The target is a BON domain-containing protein from Planctomycetota.

Target sequence: MDLRIQDRASKQIAECVERLVRSRTGGRIRNLKVEVTNREIILSGRTTTYYDKQLATHAALAALEDFSLTNEIEVC

Starting nanobody, numbered sequentially along the chain: QLQLVESGGGLVQAGGSMRLSCAASRNFPLLYMGWHRQAPGKQRELVAKIVLTLEIYADSVKGRFTISRDNTKNTVYLQMNSLKVEDTAVYYCAAFSRKTIESYWGQGTQVTVSS

Co-folded model of the target and the binder:
């Protein structure tokens, strides 16, 4: 498998998840960043409520339930 | 509106093979396409899906089923080999649109494996 093709697919997956999370959380997560590697999703950013952090988790897993998720979004 | 058109189901003998097809509307970019199935009295379960270039299979079908995708036709195929009676179910095509950020489901096609 060509690693350059995997990198493009991972970036496209990350872009789609980012749009989904942004939509479901109403854009309330500042500096949202989504990284995707080897069926793992990593979310980061800042928000003011644990509710929005949890919404971000649910949104990402609703799209890609077979991926593992690490939610590093800070509630401050 | 994204539309999914399934084909290929039917009756087959155990040990046999069958191929399912699902075509999605052209010009709808998809995050994934794939197949779920539901046997009577059971919960719907993933069979296989392609997330862009990544293939994912349920443990129960690994080595027997192969998913493939023709991006020029927005079509996914499920080749089912070494079929078992427990593979009997309604098979649903599923897709996730990158355009609408929503999932879509086909109407389902019956696959019946007889012993």

All structures and binding effects described here are computed, not measured.

## Round 1: F96A

F96, in the binder's CDR3, rests against target A63. After F96A, the binder likely binds more loosely, and the starting design remains the current lead. The variant cannot be placed reliably on the target, but alanine is probably too short to cover the surface that the ring reaches.

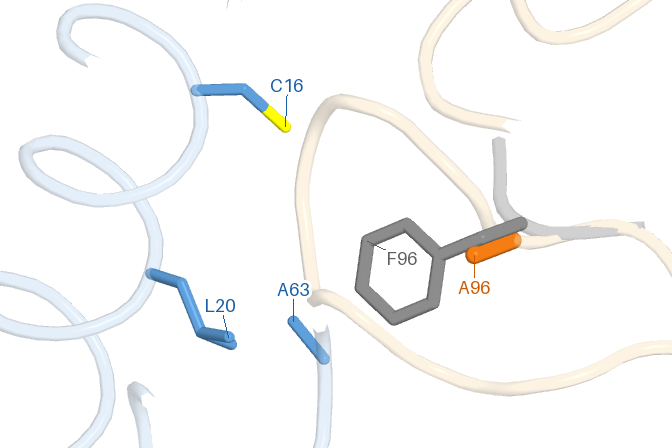
F96A is overlaid on the earlier pose, with the old side chain gray, the new one orange, and target C16, L20 and A63 blue. In every panel, a dashed line is a polar contact in that particular model; the text goes by what most predictions agree on, which may be fewer bonds.

## Round 2: Y32P, V51L, R98N

Binder Y32 (CDR1) grazes target A63, and V51 (CDR2) sits against target I13 and L64. R98 (CDR3) contacts target C16 and makes a backbone hydrogen bond with target R19. With Y32P, V51L and R98N together, predicted affinity is lower than the current lead's, and none is kept. No dependable pose emerges, and their separate effects are unknown.

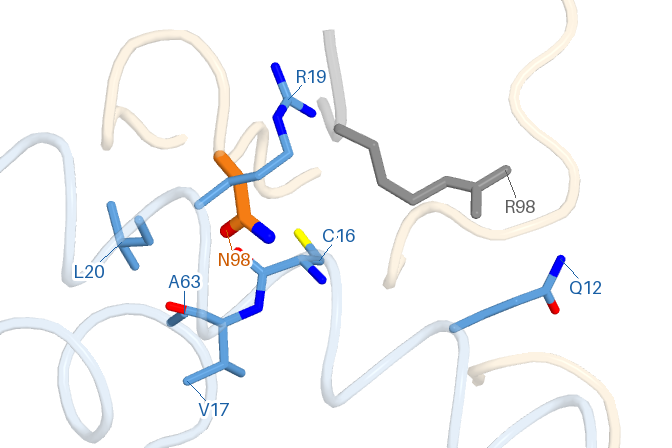
R98N is overlaid on the earlier pose near target C16, R19 and L20.

## Round 3: Y32F

Y32F removes the hydroxyl from the CDR1 tyrosine that brushes target A63. The modelled interaction weakens, so tyrosine stays. The hydroxyl may offer a useful polar group, though no reliable structure confirms this.

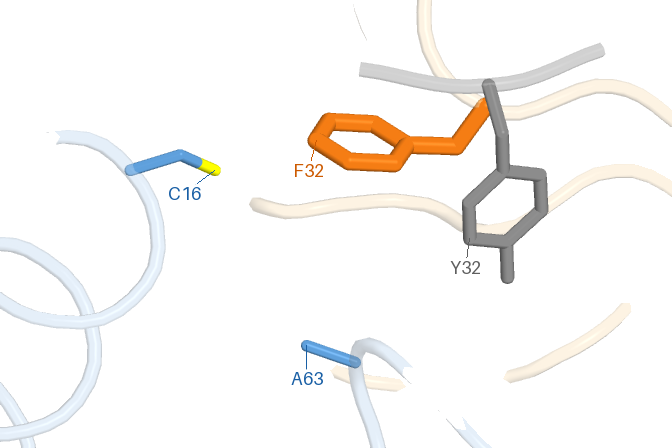
Y32F is shown with target C16 and A63.

## Round 4: I101D

Binder I101 (CDR3) lies against R19 and L20 on a target helix. After I101D, binding is likely looser, and the change is dropped. The pose is uncertain, but losing nonpolar packing plausibly costs more than any attraction between aspartate and target R19 returns.

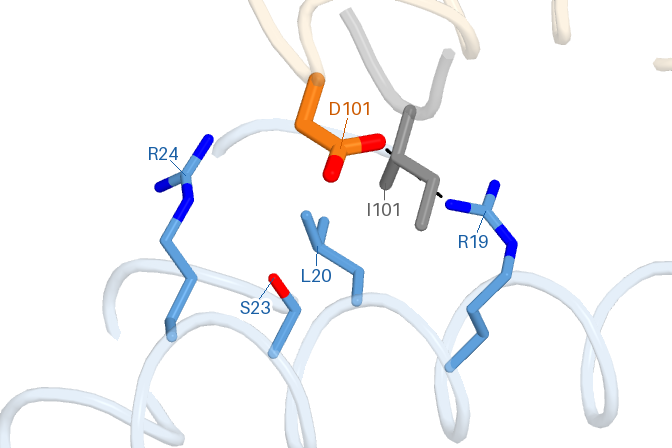
I101D is shown with target R19, L20, S23 and R24.

## Round 5: K99S

K99S shortens a CDR3 side chain that only skims target R19. Predicted affinity is similar, and the current lead is retained. Although the variant's placement is unresolved, the result suggests that lysine's length and charge contribute little here.

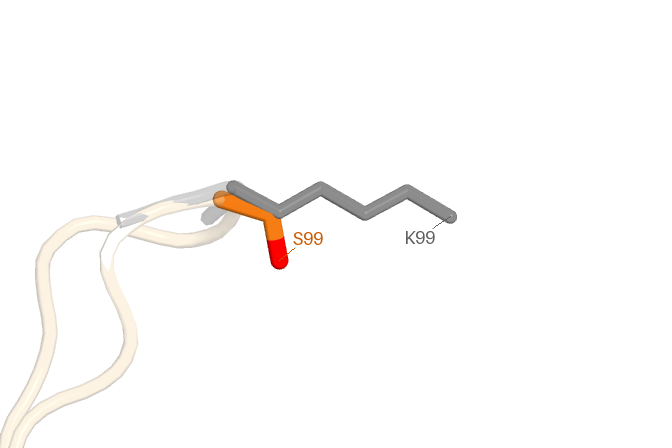
K99S is shown with no target residue close enough to draw.

## Round 6: Y32W

Y32W enlarges the CDR1 ring that lightly touches target A63. The computed interaction strengthens, and this variant becomes the current lead. W32 forms a hydrogen bond to the backbone of target A63. A well-placed donor would explain why tryptophan outranks tyrosine while phenylalanine, which has none, falls below it. The gain comes even though binder L54 leaves target F67 and binder R98 approaches the like-charged target R19.

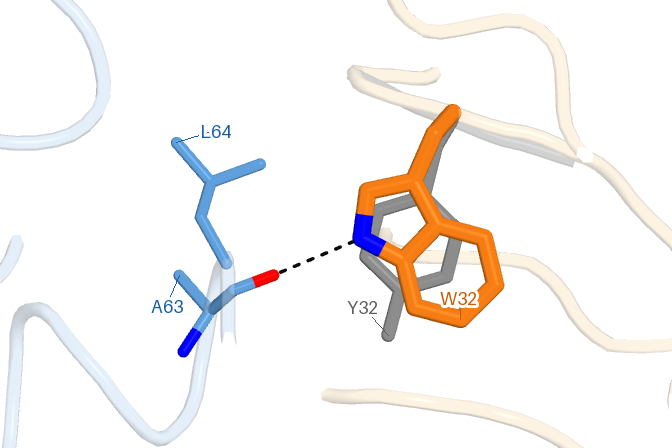
Y32W is shown with target A63 and L64.

## Round 7: L31M

Binder L31 (CDR1) nestles among target I13, C16 and L64. After L31M, the binder likely binds far more loosely, so leucine stays. No trustworthy pose is available, but this hydrophobic patch may fit branched leucine better than the longer, more flexible methionine.

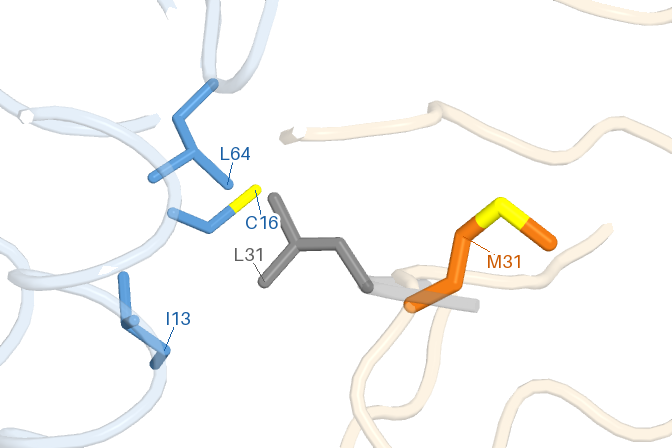
L31M is overlaid on the earlier pose beside target I13, C16 and L64.

## Round 8: I56N

In the current lead, I56 (CDR2) leans on target R39 and F67. The I56N variant has lower predicted affinity and is set aside. Its geometry is uncertain, but a polar amide is probably a poor substitute for hydrocarbon against these loop side chains.

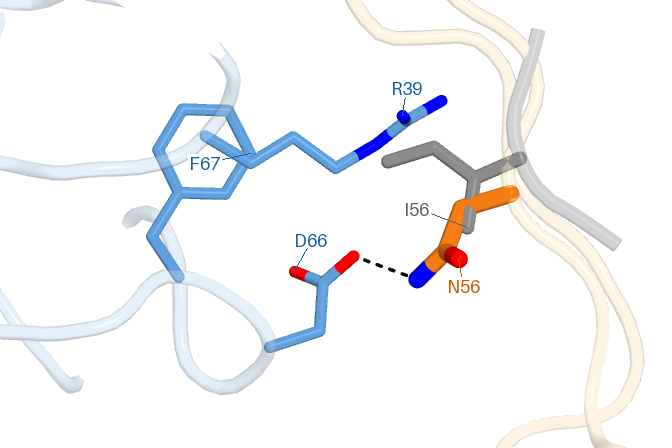
I56N is shown with target R39, D66 and F67.

## Round 9: L52V

L52V trims a CDR2 side chain that contacts A9, Q12 and I13 on a target helix. The predicted interaction is stronger, and the change joins Y32W in the current lead. V52 keeps the contacts with target A9 and Q12, binder L54 regains target F67, and binder R98 no longer crowds target R19. The smaller residue may let the loops settle more comfortably.

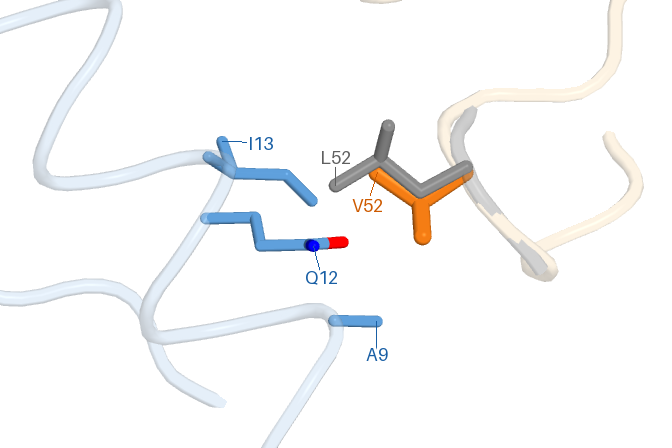
L52V is shown with target A9, Q12 and I13.

## Round 10: L31I

L31I moves the branch point of the CDR1 side chain seated against target I13, C16 and L64. Binding is likely much looser, and the change is rejected. I31 makes only glancing contact with target L20, A63 and L64. Binder V52 loses target A9 and binder R98 again nears target R19, although binder F96 gains target A62. Since the two residues are isomers, shape appears to be decisive.

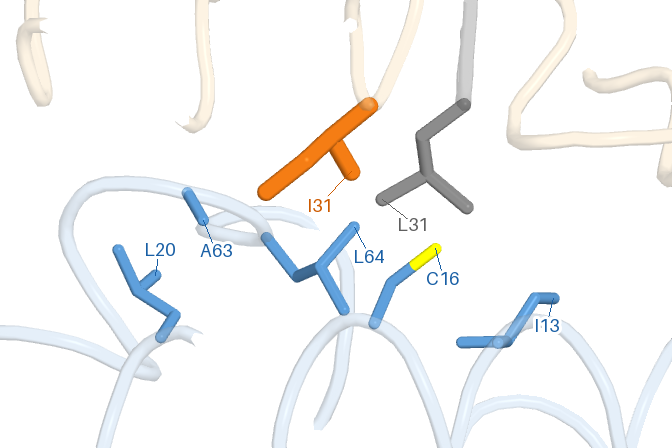
L31I is shown with target I13, C16, L20, A63 and L64.

## Round 11: V52A, L54V, I56R

In CDR2, V52 contacts target A9 and Q12, L54 meets target F67, and I56 meets target R39 and F67. Combining V52A, L54V and I56R gives far lower predicted affinity, leaving the current lead in place. No clear pose results. Reduced packing and a positive charge near target R39 are both possible causes, but they cannot be separated.

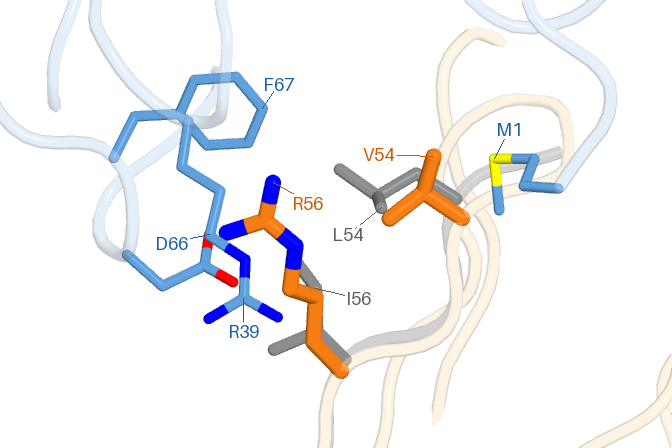
I56R and L54V are shown with target M1, R39, D66 and F67.

## Round 12: K49L

Binder K49 (CDR2) forms a salt bridge with D66 in a target loop. In the K49L variant, the modelled interaction is greatly weakened, so lysine is kept. The binding geometry is unresolved, but leucine cannot pair with the carboxylate, which probably accounts for the loss.

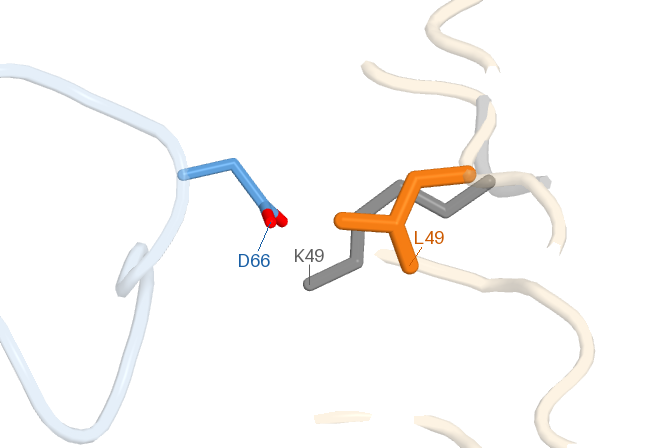
K49L is overlaid on the earlier pose beside target D66.

## Round 13: L54E

Binder L54 (CDR2) rests on target F67. After L54E, the binder likely binds about as before, and the current lead stands. E54 instead lies along target R39 and forms a salt bridge with it, while binder E55 adds a backbone hydrogen bond to the same arginine. These gains seem to offset the lost hydrophobic contact.

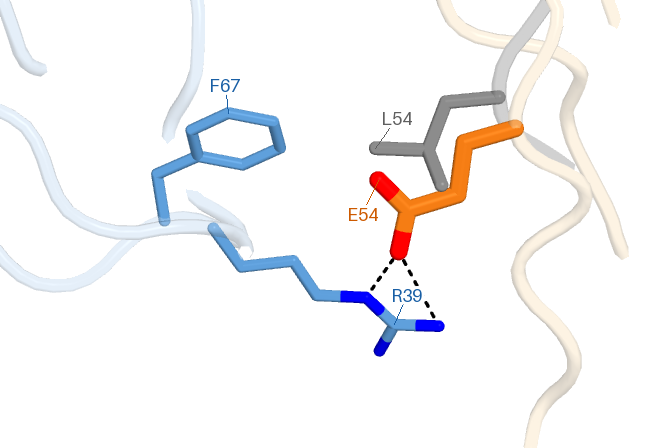
L54E is shown with target R39 and F67.

## Round 14: V51F, V52L, I101M

In CDR2, V51 contacts target I13 and L64, and V52 contacts target A9 and Q12. In CDR3, I101 meets target R19 and L20. With V51F, V52L and I101M, the computed interaction is much weaker, and all three are discarded. The complex cannot be modelled reliably. V52L undoes a favorable change and F51 may be too bulky, but no single cause is isolated.

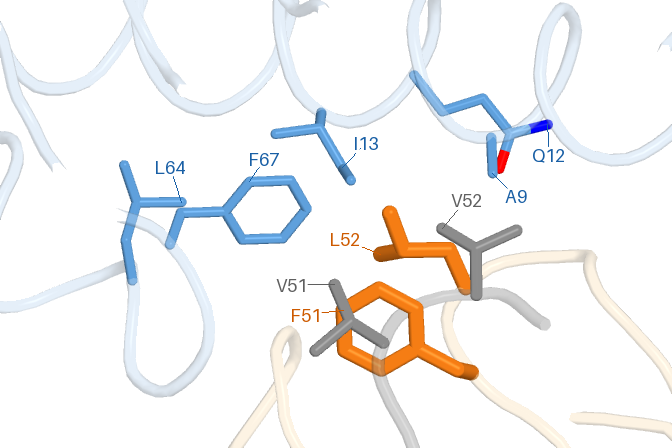
V52L and V51F are shown with target A9, Q12, I13, L64 and F67.

## Round 15: I101L

I101L reshapes the CDR3 side chain lying against target R19 and L20. The binder likely binds far more tightly, and the variant becomes the current lead. L101 touches the same two residues, so the contacts alone do not explain the gain. Leucine may simply fit the helix surface more closely.

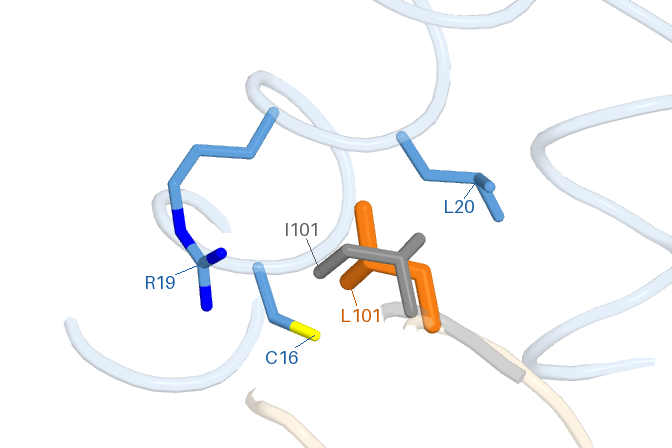
I101L is shown with target C16, R19 and L20.

## Round 16: V52I, T53V, L101V

In the current lead's CDR2, V52 contacts target A9, Q12 and I13, and T53 grazes target I5 and A9. L101 (CDR3) covers target R19 and L20. With V52I, T53V and L101V, predicted affinity is lower, and the set is dropped. I52 contacts target A9 and I13 but not Q12, V53 engages target M1 and I5, and V101 retains only target L20. Binder L54 also loses a contact with target R39. Together, the losses may outweigh the new packing.

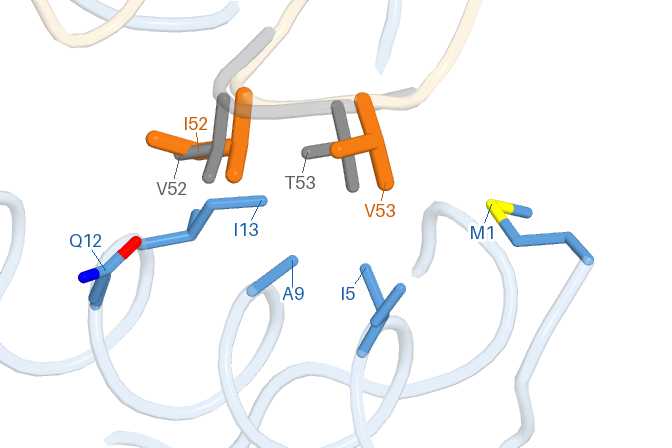
V52I and T53V are shown with target M1, I5, A9, Q12 and I13.

## Round 17: F28S, E55I, S103R

F28S (CDR1), E55I (CDR2) and S103R (CDR3) replace binder residues with no consistent target contact. The modelled interaction strengthens, and all three enter the current lead. R103 forms a hydrogen bond to the backbone of target A62 and a salt bridge with target E65. Binder S28 and I55 make no lasting contact, and binder L54 loses target R39. The arginine offers a plausible explanation, but it is not tested alone.

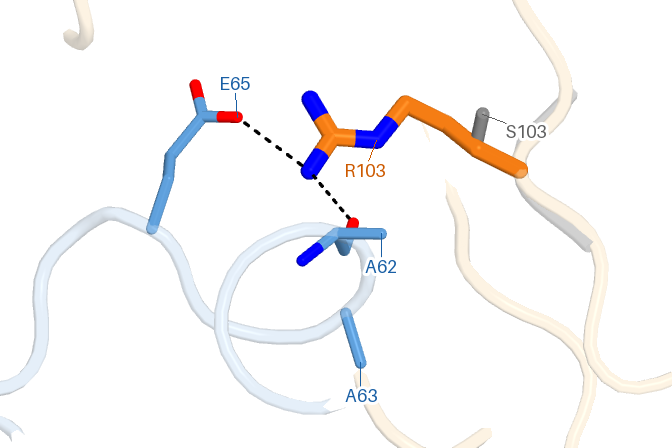
S103R is shown with target A62, A63 and E65.

## The resulting design

The best design is the round 17 variant, which carries F28S, Y32W, L52V, E55I, I101L and S103R. It is predicted to bind far better than the start, and its interface is modelled with confidence.

Final sequence: QLQLVESGGGLVQAGGSMRLSCAASRNSPLLWMGWHRQAPGKQRELVAKIVVTLIIYADSVKGRFTISRDNTKNTVYLQMNSLKVEDTAVYYCAAFSRKTLERYWGQGTQVTVSS

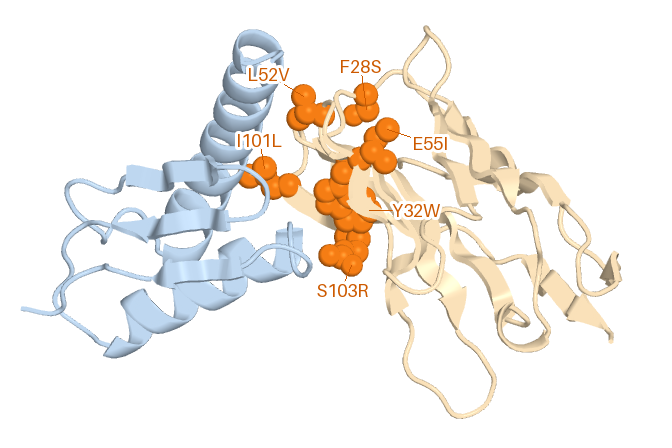
The final complex is shown with the target pale blue, the binder pale orange, and side chains that differ from the start as orange spheres.

## What the target favors

The predictions favor closely fitted nonpolar side chains against the target's helices. Leucine is preferred at binder position 31, against target I13, C16 and L64, and at 101, against target R19 and L20. Even isoleucine does far worse at both. Valine suits position 52, and a phenylalanine ring at 96 suits target A63. Binder V51 and I56 extend the packing to the target's loops.

Around this core, the favored polar partners are binder K49 for target D66, W32 for the backbone of target A63, and possibly R103 for target A62 and E65. Binder position 54 accepts leucine or glutamate, and 99 accepts lysine or serine.

The predictions argue against reshaping binder L31, removing the charge at 49, cutting 96 back to alanine, or using a ring without a hydrogen-bond donor at 32. They also disfavor replacing nonpolar contacts with asparagine at 56 or aspartate at 101.